# Side-chain changes in a minibinder against a Magnoliopsida exonuclease domain-containing protein

The target was an exonuclease domain-containing protein from Magnoliopsida, possibly a single domain of it.

Target sequence: MVFFDVETTAASADEGQRSVLEFGAIVVCPRRLVEVDSYHTVIRPGDMSAVSKRFAAMVDVDVASAPSFDQVAERIFGVLDGRVWAGHNIQRFDCHRIREAFAAIGRAAPEPVAIVDSLNVLAHDFGRRAGDLKMATLASYFGIGKQSHRSLDDARMNLEVLKRCATLLLLESTLPPGMLHSSAAGAITRKRSNHQEEPSSSSLVNVTPSKRKQRQGSGGKIRPKAATTTPKPCFHMILRHSRTILR

Starting binder sequence: RKFRFSFSVPSSSSDKLFLSISSEGGKVRIKIKMNGKTFEFVFPAEDFDEDALDEIEEELRESAEDEDDKKLVKAATVLLSLLFYAFAVLKNL

Predicted structure:
Amino acid sequence: MVFFDVETTAASADEGQRSVLEFGAIVVCPRRLVEVDSYHTVIRPGDMSAVSKRFAAMVDVDVASAPSFDQVAERIFGVLDGRVWAGHNIQRFDCHRIREAFAAIGRAAPEPVAIVDSLNVLAHDFGRRAGDLKMATLASYFGIGKQSHRSLDDARMNLEVLKRCATLLLLESTLPPGMLHSSAAGAITRKRSNHQEEPSSSSLVNVTPSKRKQRQGSGGKIRPKAATTTPKPCFHMILRHSRTILR
Amino acid sequence: RKFRFSFSVPSSSSDKLFLSISSEGGKVRIKIKMNGKTFEFVFPAEDFDEDALDEIEEELRESAEDEDDKKLVKAATVLLSLLFYAFAVLKNL
């Protein structure tokens, strides 16, 4: 899979046109959620007057000397085409900017096999506790640091934010409602985390997929069997580790 | 004690893809809904590893009937790996 982010010019007054000024991507092993490769480039737009002074000051290269989109298009295509695309708000923004940039040079755009937009994944369960679901807000919430507004750094930050959001949401499912959003932030501890929960009988046990030899369409539904046993590790140990583990 | 965690994806329809993980008495339950199809998987917590993920992914791939199903399987696979990462973090604490 590939996490990517673009930086662009401001929308033009007449047509809302934007040029890609920076592309950053990390290739991630989906099973381990670790970066295995990366690509970054600053891109010279057709109209240098559209480059903000803020962007020109942030980058460590002269934008006027950067390659044009046409000169990097083959590399960007090779990074994106035929992969699962991941990013923050990419479905509404970055995907369109990439499509427009390839169209402007008369080339076919890369195609994703699937899109995982972290904004959409987190919108229902996380948005109100972190305010507005902006990458900078989420990064601040998890103590990851400030968003640099550099495409490669922001793609890396997105992976880390997504990991920490998933871990926190899973952790919260083991707690009484409302505990993590209370004034006790940063010191949430429960004594029962030192005791295994008493098992309760479960009416459900499913057979593993290796036993689905005859499954047809949805007819392979797994039947539950066994009672439950001991509960998961202590919550306060998880919170004590959270600053270190969720890096 | 019990826990349950779920995702709803994709953005255009929350009913197209749903994943949940729950744990009770040393067992892990994975529930997946894709385009009205329901899958349930139960493992001992010690057996919820990469081989378990392979078995779940193969079951989902075998269930795909068209290109839209195949896209949902790819998305579900990524989200399942995210749930597995979160579970592994919590297990090691």

All structures and effects on binding described here were computed, and none was measured.

## K71E

The K71E variant was predicted to bind better than the starting design and became the incumbent. In the binder's second helix, K71 had only grazed the target's V113 and A114. The glutamate rested against A114, and the binder moved somewhat on the target. No salt bridge appeared at this position, so the gain may have reflected a closer fit at A114, with the role of the reversed charge left unclear.

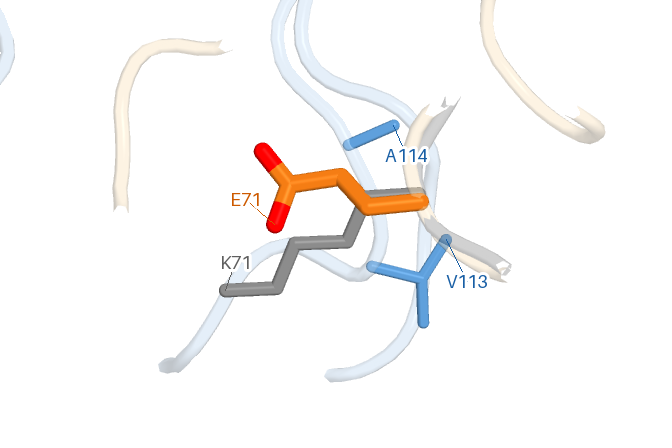
K71E near target V113 and A114, with the previous binder laid onto the new pose; the old side chain is gray, the new one orange and the target's residues blue. Throughout, dashed lines are the polar contacts of just the one model drawn; a bond that most other predictions lack is treated as absent in the text.

## E50S

With E50S, predicted binding was reduced, and the incumbent was kept. E50, in the binder's first helix, had made a backbone hydrogen bond to target R31 and a salt bridge with its loop neighbor R32. Serine preserved the hydrogen bond but lost the salt bridge, and the binder adopted a different pose. The short, neutral side chain probably could not replace a carboxylate in holding this positively charged loop.

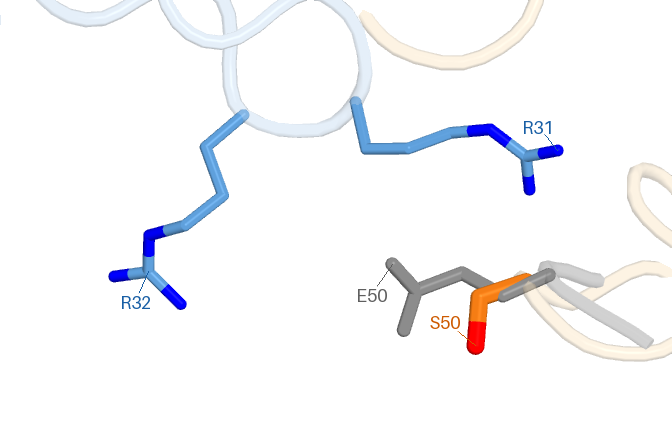
E50S beside target R31 and R32.

## P10H

The modelled interface deteriorated with P10H, which was discarded. P10 lay in a binder loop and only brushed target Q91, while the histidine found no consistent partner and the pose moved. So marginal a contact hardly explained the result. Proline restricts the backbone, and removing it may have loosened the loop.

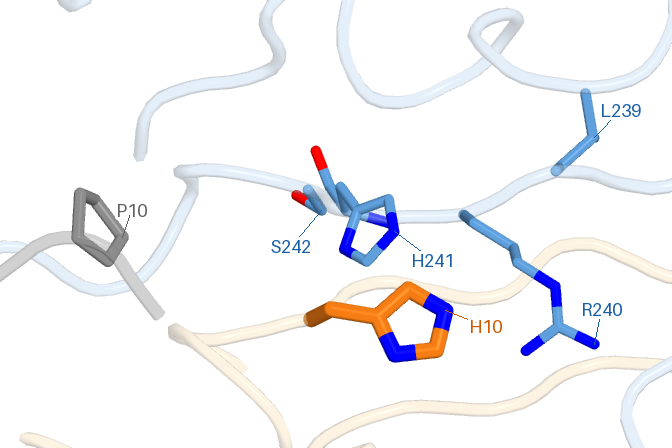
P10H with target L239, R240, H241 and S242, the previous binder laid onto the new pose.

## K74L

K74L left predicted binding essentially unchanged and was not adopted. Lysine and leucine at this position in the binder's second helix both lay against target V113, although the binder's placement altered. The hydrocarbon stretch of lysine can cover a valine much as leucine does, which suggested that the contact did not depend on the charge.

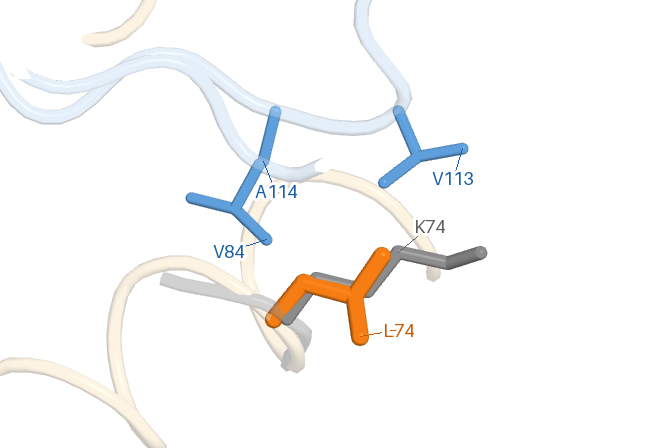
K74L with target V84, V113 and A114.

## R1Q

By the model, the R1Q variant was about as likely to bind as the incumbent, which stayed in place. At the binder's N-terminus, both arginine and glutamine made only glancing contact with target T174. The pose adjusted, bringing binder V89 against target L246 and binder L93 against target I245, but these added contacts near the target's C-terminus gave no net benefit.

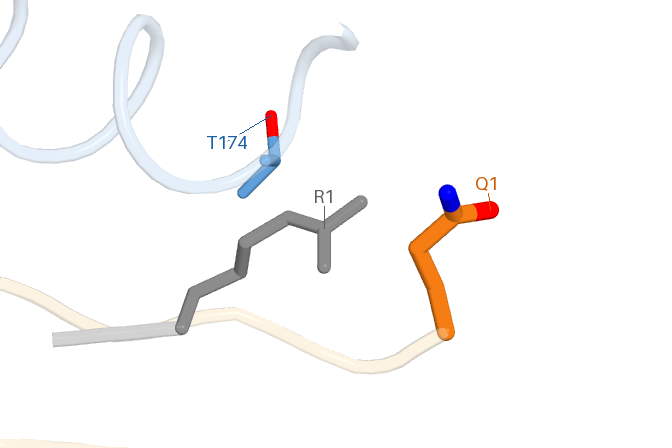
R1Q near target T174, with the previous binder laid onto the new pose.

## L82Y

The L82Y variant was predicted to bind far worse and was dropped. L82, in the binder's second helix, had been seated among the target's L33, L162 and A166, a nonpolar site formed by a strand and a helix. With tyrosine, the model could not place the binder reliably, so no new contacts could be assigned. The likeliest reading was that a site suited to leucine had no room for a long, rigid ring ending in a hydroxyl.

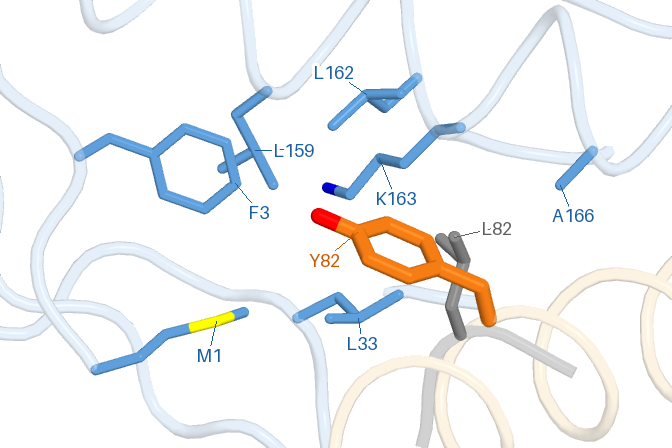
L82Y among target M1, F3, L33, L159, L162, K163 and A166.

## F18T/V89E

Together, F18T and V89E made no appreciable difference to predicted affinity, and neither was carried forward. Position 18, in the binder's second strand, had no lasting contact with the target as either phenylalanine or threonine. V89, late in the second helix, had leaned on target T167, whereas glutamate only skimmed it in a slightly altered pose. That contact appeared to be dispensable, though the two changes could have offset each other.

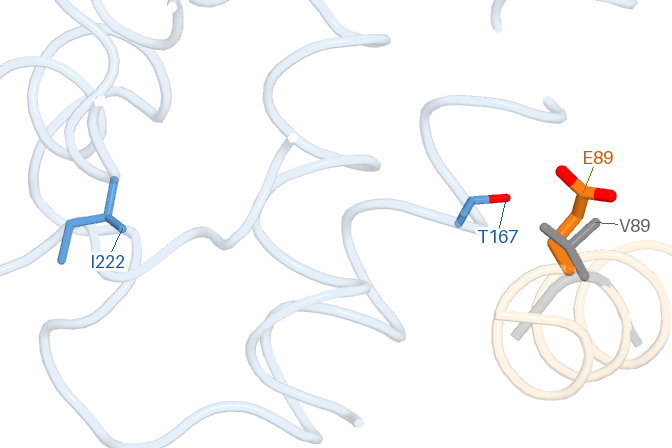
V89E with target T167 and I222.

## F18M/E71L

Predicted binding was greatly reduced by F18M/E71L, and the incumbent was retained. Binder position 18 again had no regular partner on the target. At position 71, leucine lay against target V113, whereas glutamate had lain against A114. The binder was displaced, and its L79 lost contact with target V121.

Leucine may have drawn the second helix into a poorer position, or methionine may have disturbed the binder's own fold. Neither change was tested alone, so the loss could not be assigned to one of them.

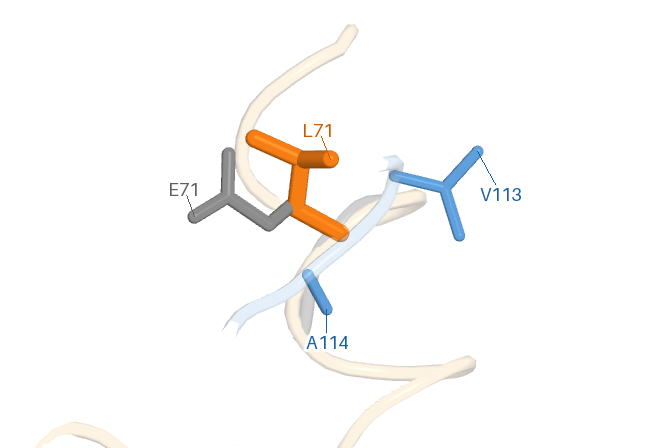
E71L near target V113 and A114, with the previous binder laid onto the new pose.

## E71A/K74R

The E71A/K74R variant was predicted to bind about as well as the incumbent and did not replace it. Binder A71 scarcely reached the target's V113 and A114, giving up the firmer contact of glutamate with A114. Binder R74 covered V113 as lysine had, and the pose moved. Glutamate at position 71 therefore did not seem indispensable, although arginine may have compensated for its removal.

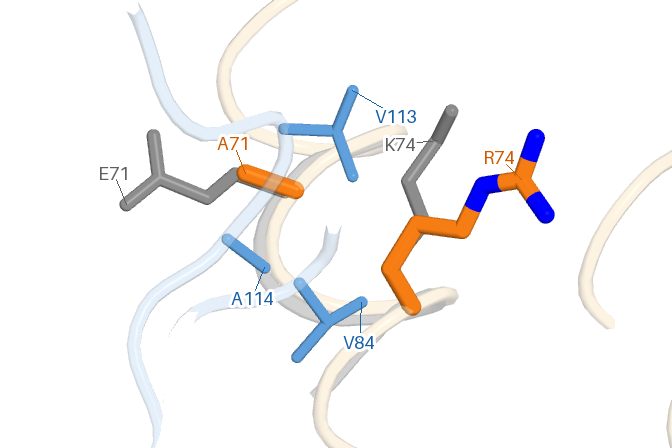
E71A/K74R with target V84, V113 and A114.

## L93Q

L93Q had no clear effect on predicted binding and was set aside. Neither leucine nor glutamine at the binder's C-terminus held a persistent contact with the target. The pose changed a little, but the indifference to a polar replacement was consistent with a position outside the main interface.

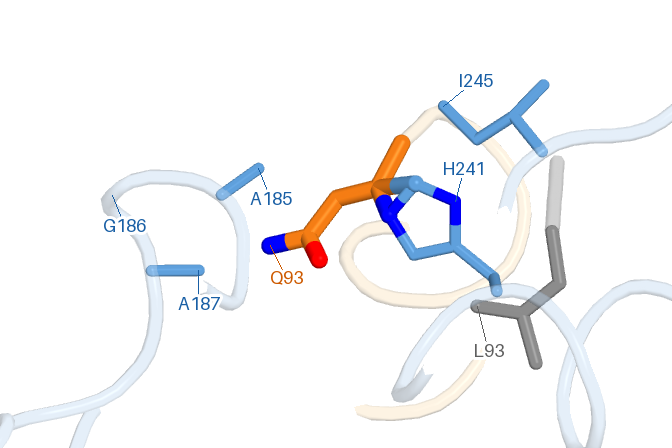
L93Q with target A185, G186, A187, H241 and I245, the previous binder laid onto the new pose.

## E57K

Predicted affinity was lower with E57K, so the incumbent stood. E57, in the binder's first helix, had formed a salt bridge with target R31, which the lysine hardly contacted. As the binder repositioned, its E50 picked up a salt bridge with R31 and its L53 lost contact with that arginine. The substitute pairing apparently did not make up for removing a carboxylate and placing a like charge near R31.

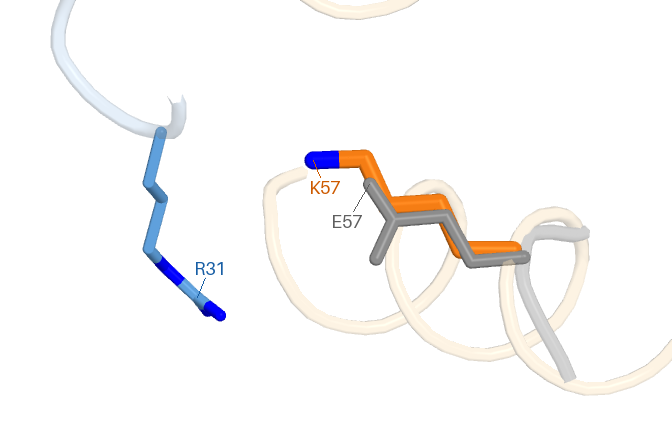
E57K beside target R31, with the previous binder laid onto the new pose.

## E57I

The modelled interface deteriorated sharply with E57I, and the change was not kept. Isoleucine also gave up the salt bridge and made only faint contact with target R31. In the resulting pose, binder S81 came against R31, but the second helix lost contacts elsewhere: binder E71 with target A114, binder V78 with target V116, and binder L79 with target V121.

Because a neutral residue fared even worse than lysine, charge repulsion could not account for both results. Their shared feature was the loss of the E57 salt bridge, which may have helped to set the position of the whole binder.

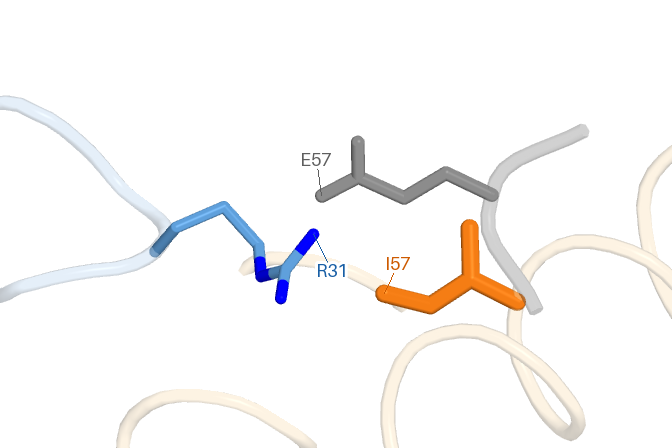
E57I beside target R31.

## S6R/K74Y

Predicted binding was improved by S6R/K74Y, and this variant, which retained K71E, became the incumbent. S6, in the binder's first strand, had made no sustained contact with the target. The longer arginine reached target H124, lying along it and forming a hydrogen bond. In the second helix, Y74 kept the contact with target V113 and extended it to V84. The pose also moved, and binder L93 met target R243.

Both changes offered a plausible benefit, arginine through its reach and polar tip and tyrosine through a ring broad enough to span neighboring valines. Leucine and arginine at position 74 had not added the V84 contact. However, no variant isolated S6R or K74Y, so the gain belonged to the pair.

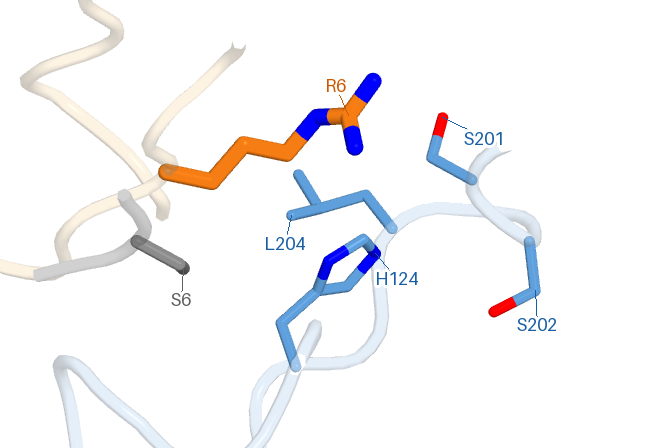
S6R with target H124, S201, S202 and L204.

## A75Q

The A75Q variant was more likely to bind, by the model, and took over as the incumbent. A75, in the binder's second helix, had been only in marginal contact with the target's A114 and V116. Glutamine reached this target strand, hydrogen-bonding to the backbone of I115 and resting on V116. With the accompanying movement, binder Y74 gained contact with target A114, while binder P10 lost contact with target I115.

A strand can present free backbone polar groups beside nonpolar side chains. Glutamine probably suited this site because its amide could pair with the backbone while its methylene groups covered the valine.

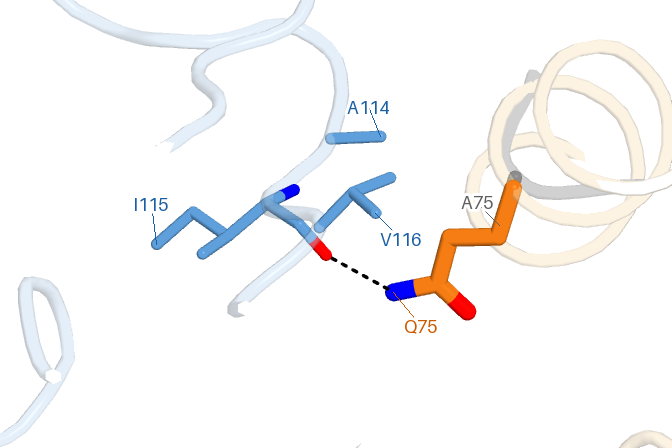
A75Q with target A114, I115 and V116.

## L53V

Predicted binding was unchanged by L53V, and leucine was retained. Both residues, in the binder's first helix, lay against target R31, although binder E50 lost its close packing with that arginine as the pose adjusted. A smaller nonpolar side chain seemed sufficient here, in contrast to the sensitivity of the acidic positions on either side.

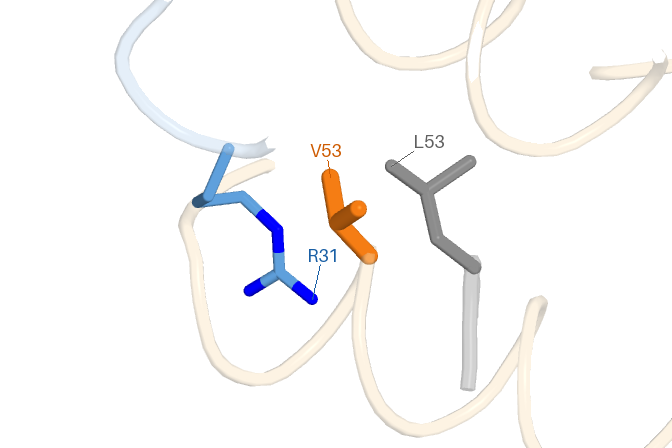
L53V beside target R31.

## F5L

With F5L, the modelled interface neither improved nor deteriorated appreciably, and the incumbent remained. F5, in the binder's first strand, had contacted the target's A166 and L169. Leucine kept only the L169 contact, in a somewhat different pose. Hydrophobic cover of L169 may have been enough at this position, with no evident need for an aromatic ring.

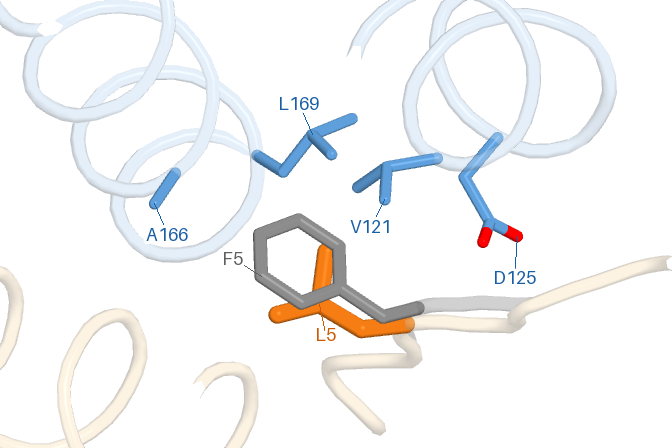
F5L with target V121, D125, A166 and L169.

## Final design

The best design overall combined S6R/K71E/K74Y/A75Q. It was predicted to bind far better than the starting design, and its interface was modelled with confidence.

Final binder sequence: RKFRFRFSVPSSSSDKLFLSISSEGGKVRIKIKMNGKTFEFVFPAEDFDEDALDEIEEELRESAEDEDDKELVYQATVLLSLLFYAFAVLKNL

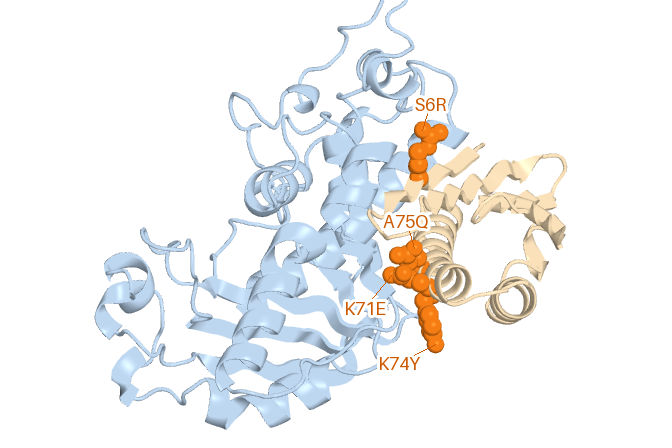
The whole final complex, with the target pale blue, the binder pale orange and the side chains that differ from the start shown as orange spheres.

## What the predictions favored

The modelled interface centered on a largely nonpolar face of the binder's second helix. Binder V78 and L79 covered the target's M1, V116 and V121, while binder L82, Y85, A86 and L90 lay along target L33 and the helix from L162 to L171. Binder F3, F5 and F7 added hydrophobic cover from the first strand. Most of these positions were not varied. Among those that were, the predictions favored leucine over the bulkier tyrosine at 82 and tolerated leucine at 5.

At the target's R31 and R32, the predictions favored acidic side chains on the binder's first helix. E50 and E57 were worth preserving, alongside the untested D54, which also paired with R31. Serine at 50 and lysine or isoleucine at 57 were changes to avoid, whereas position 53 accepted either leucine or valine.

The predicted gains came from side chains that reached target surface beside this core. These were glutamate at binder position 71 against target A114, glutamine at 75 bonding to the target's I115 backbone, and, as a pair, arginine at 6 against target H124 with tyrosine at 74 over target V84 and V113. The changes tried at the binder's termini offered nothing, and the predictions argued against both P10H and the F18M/E71L combination.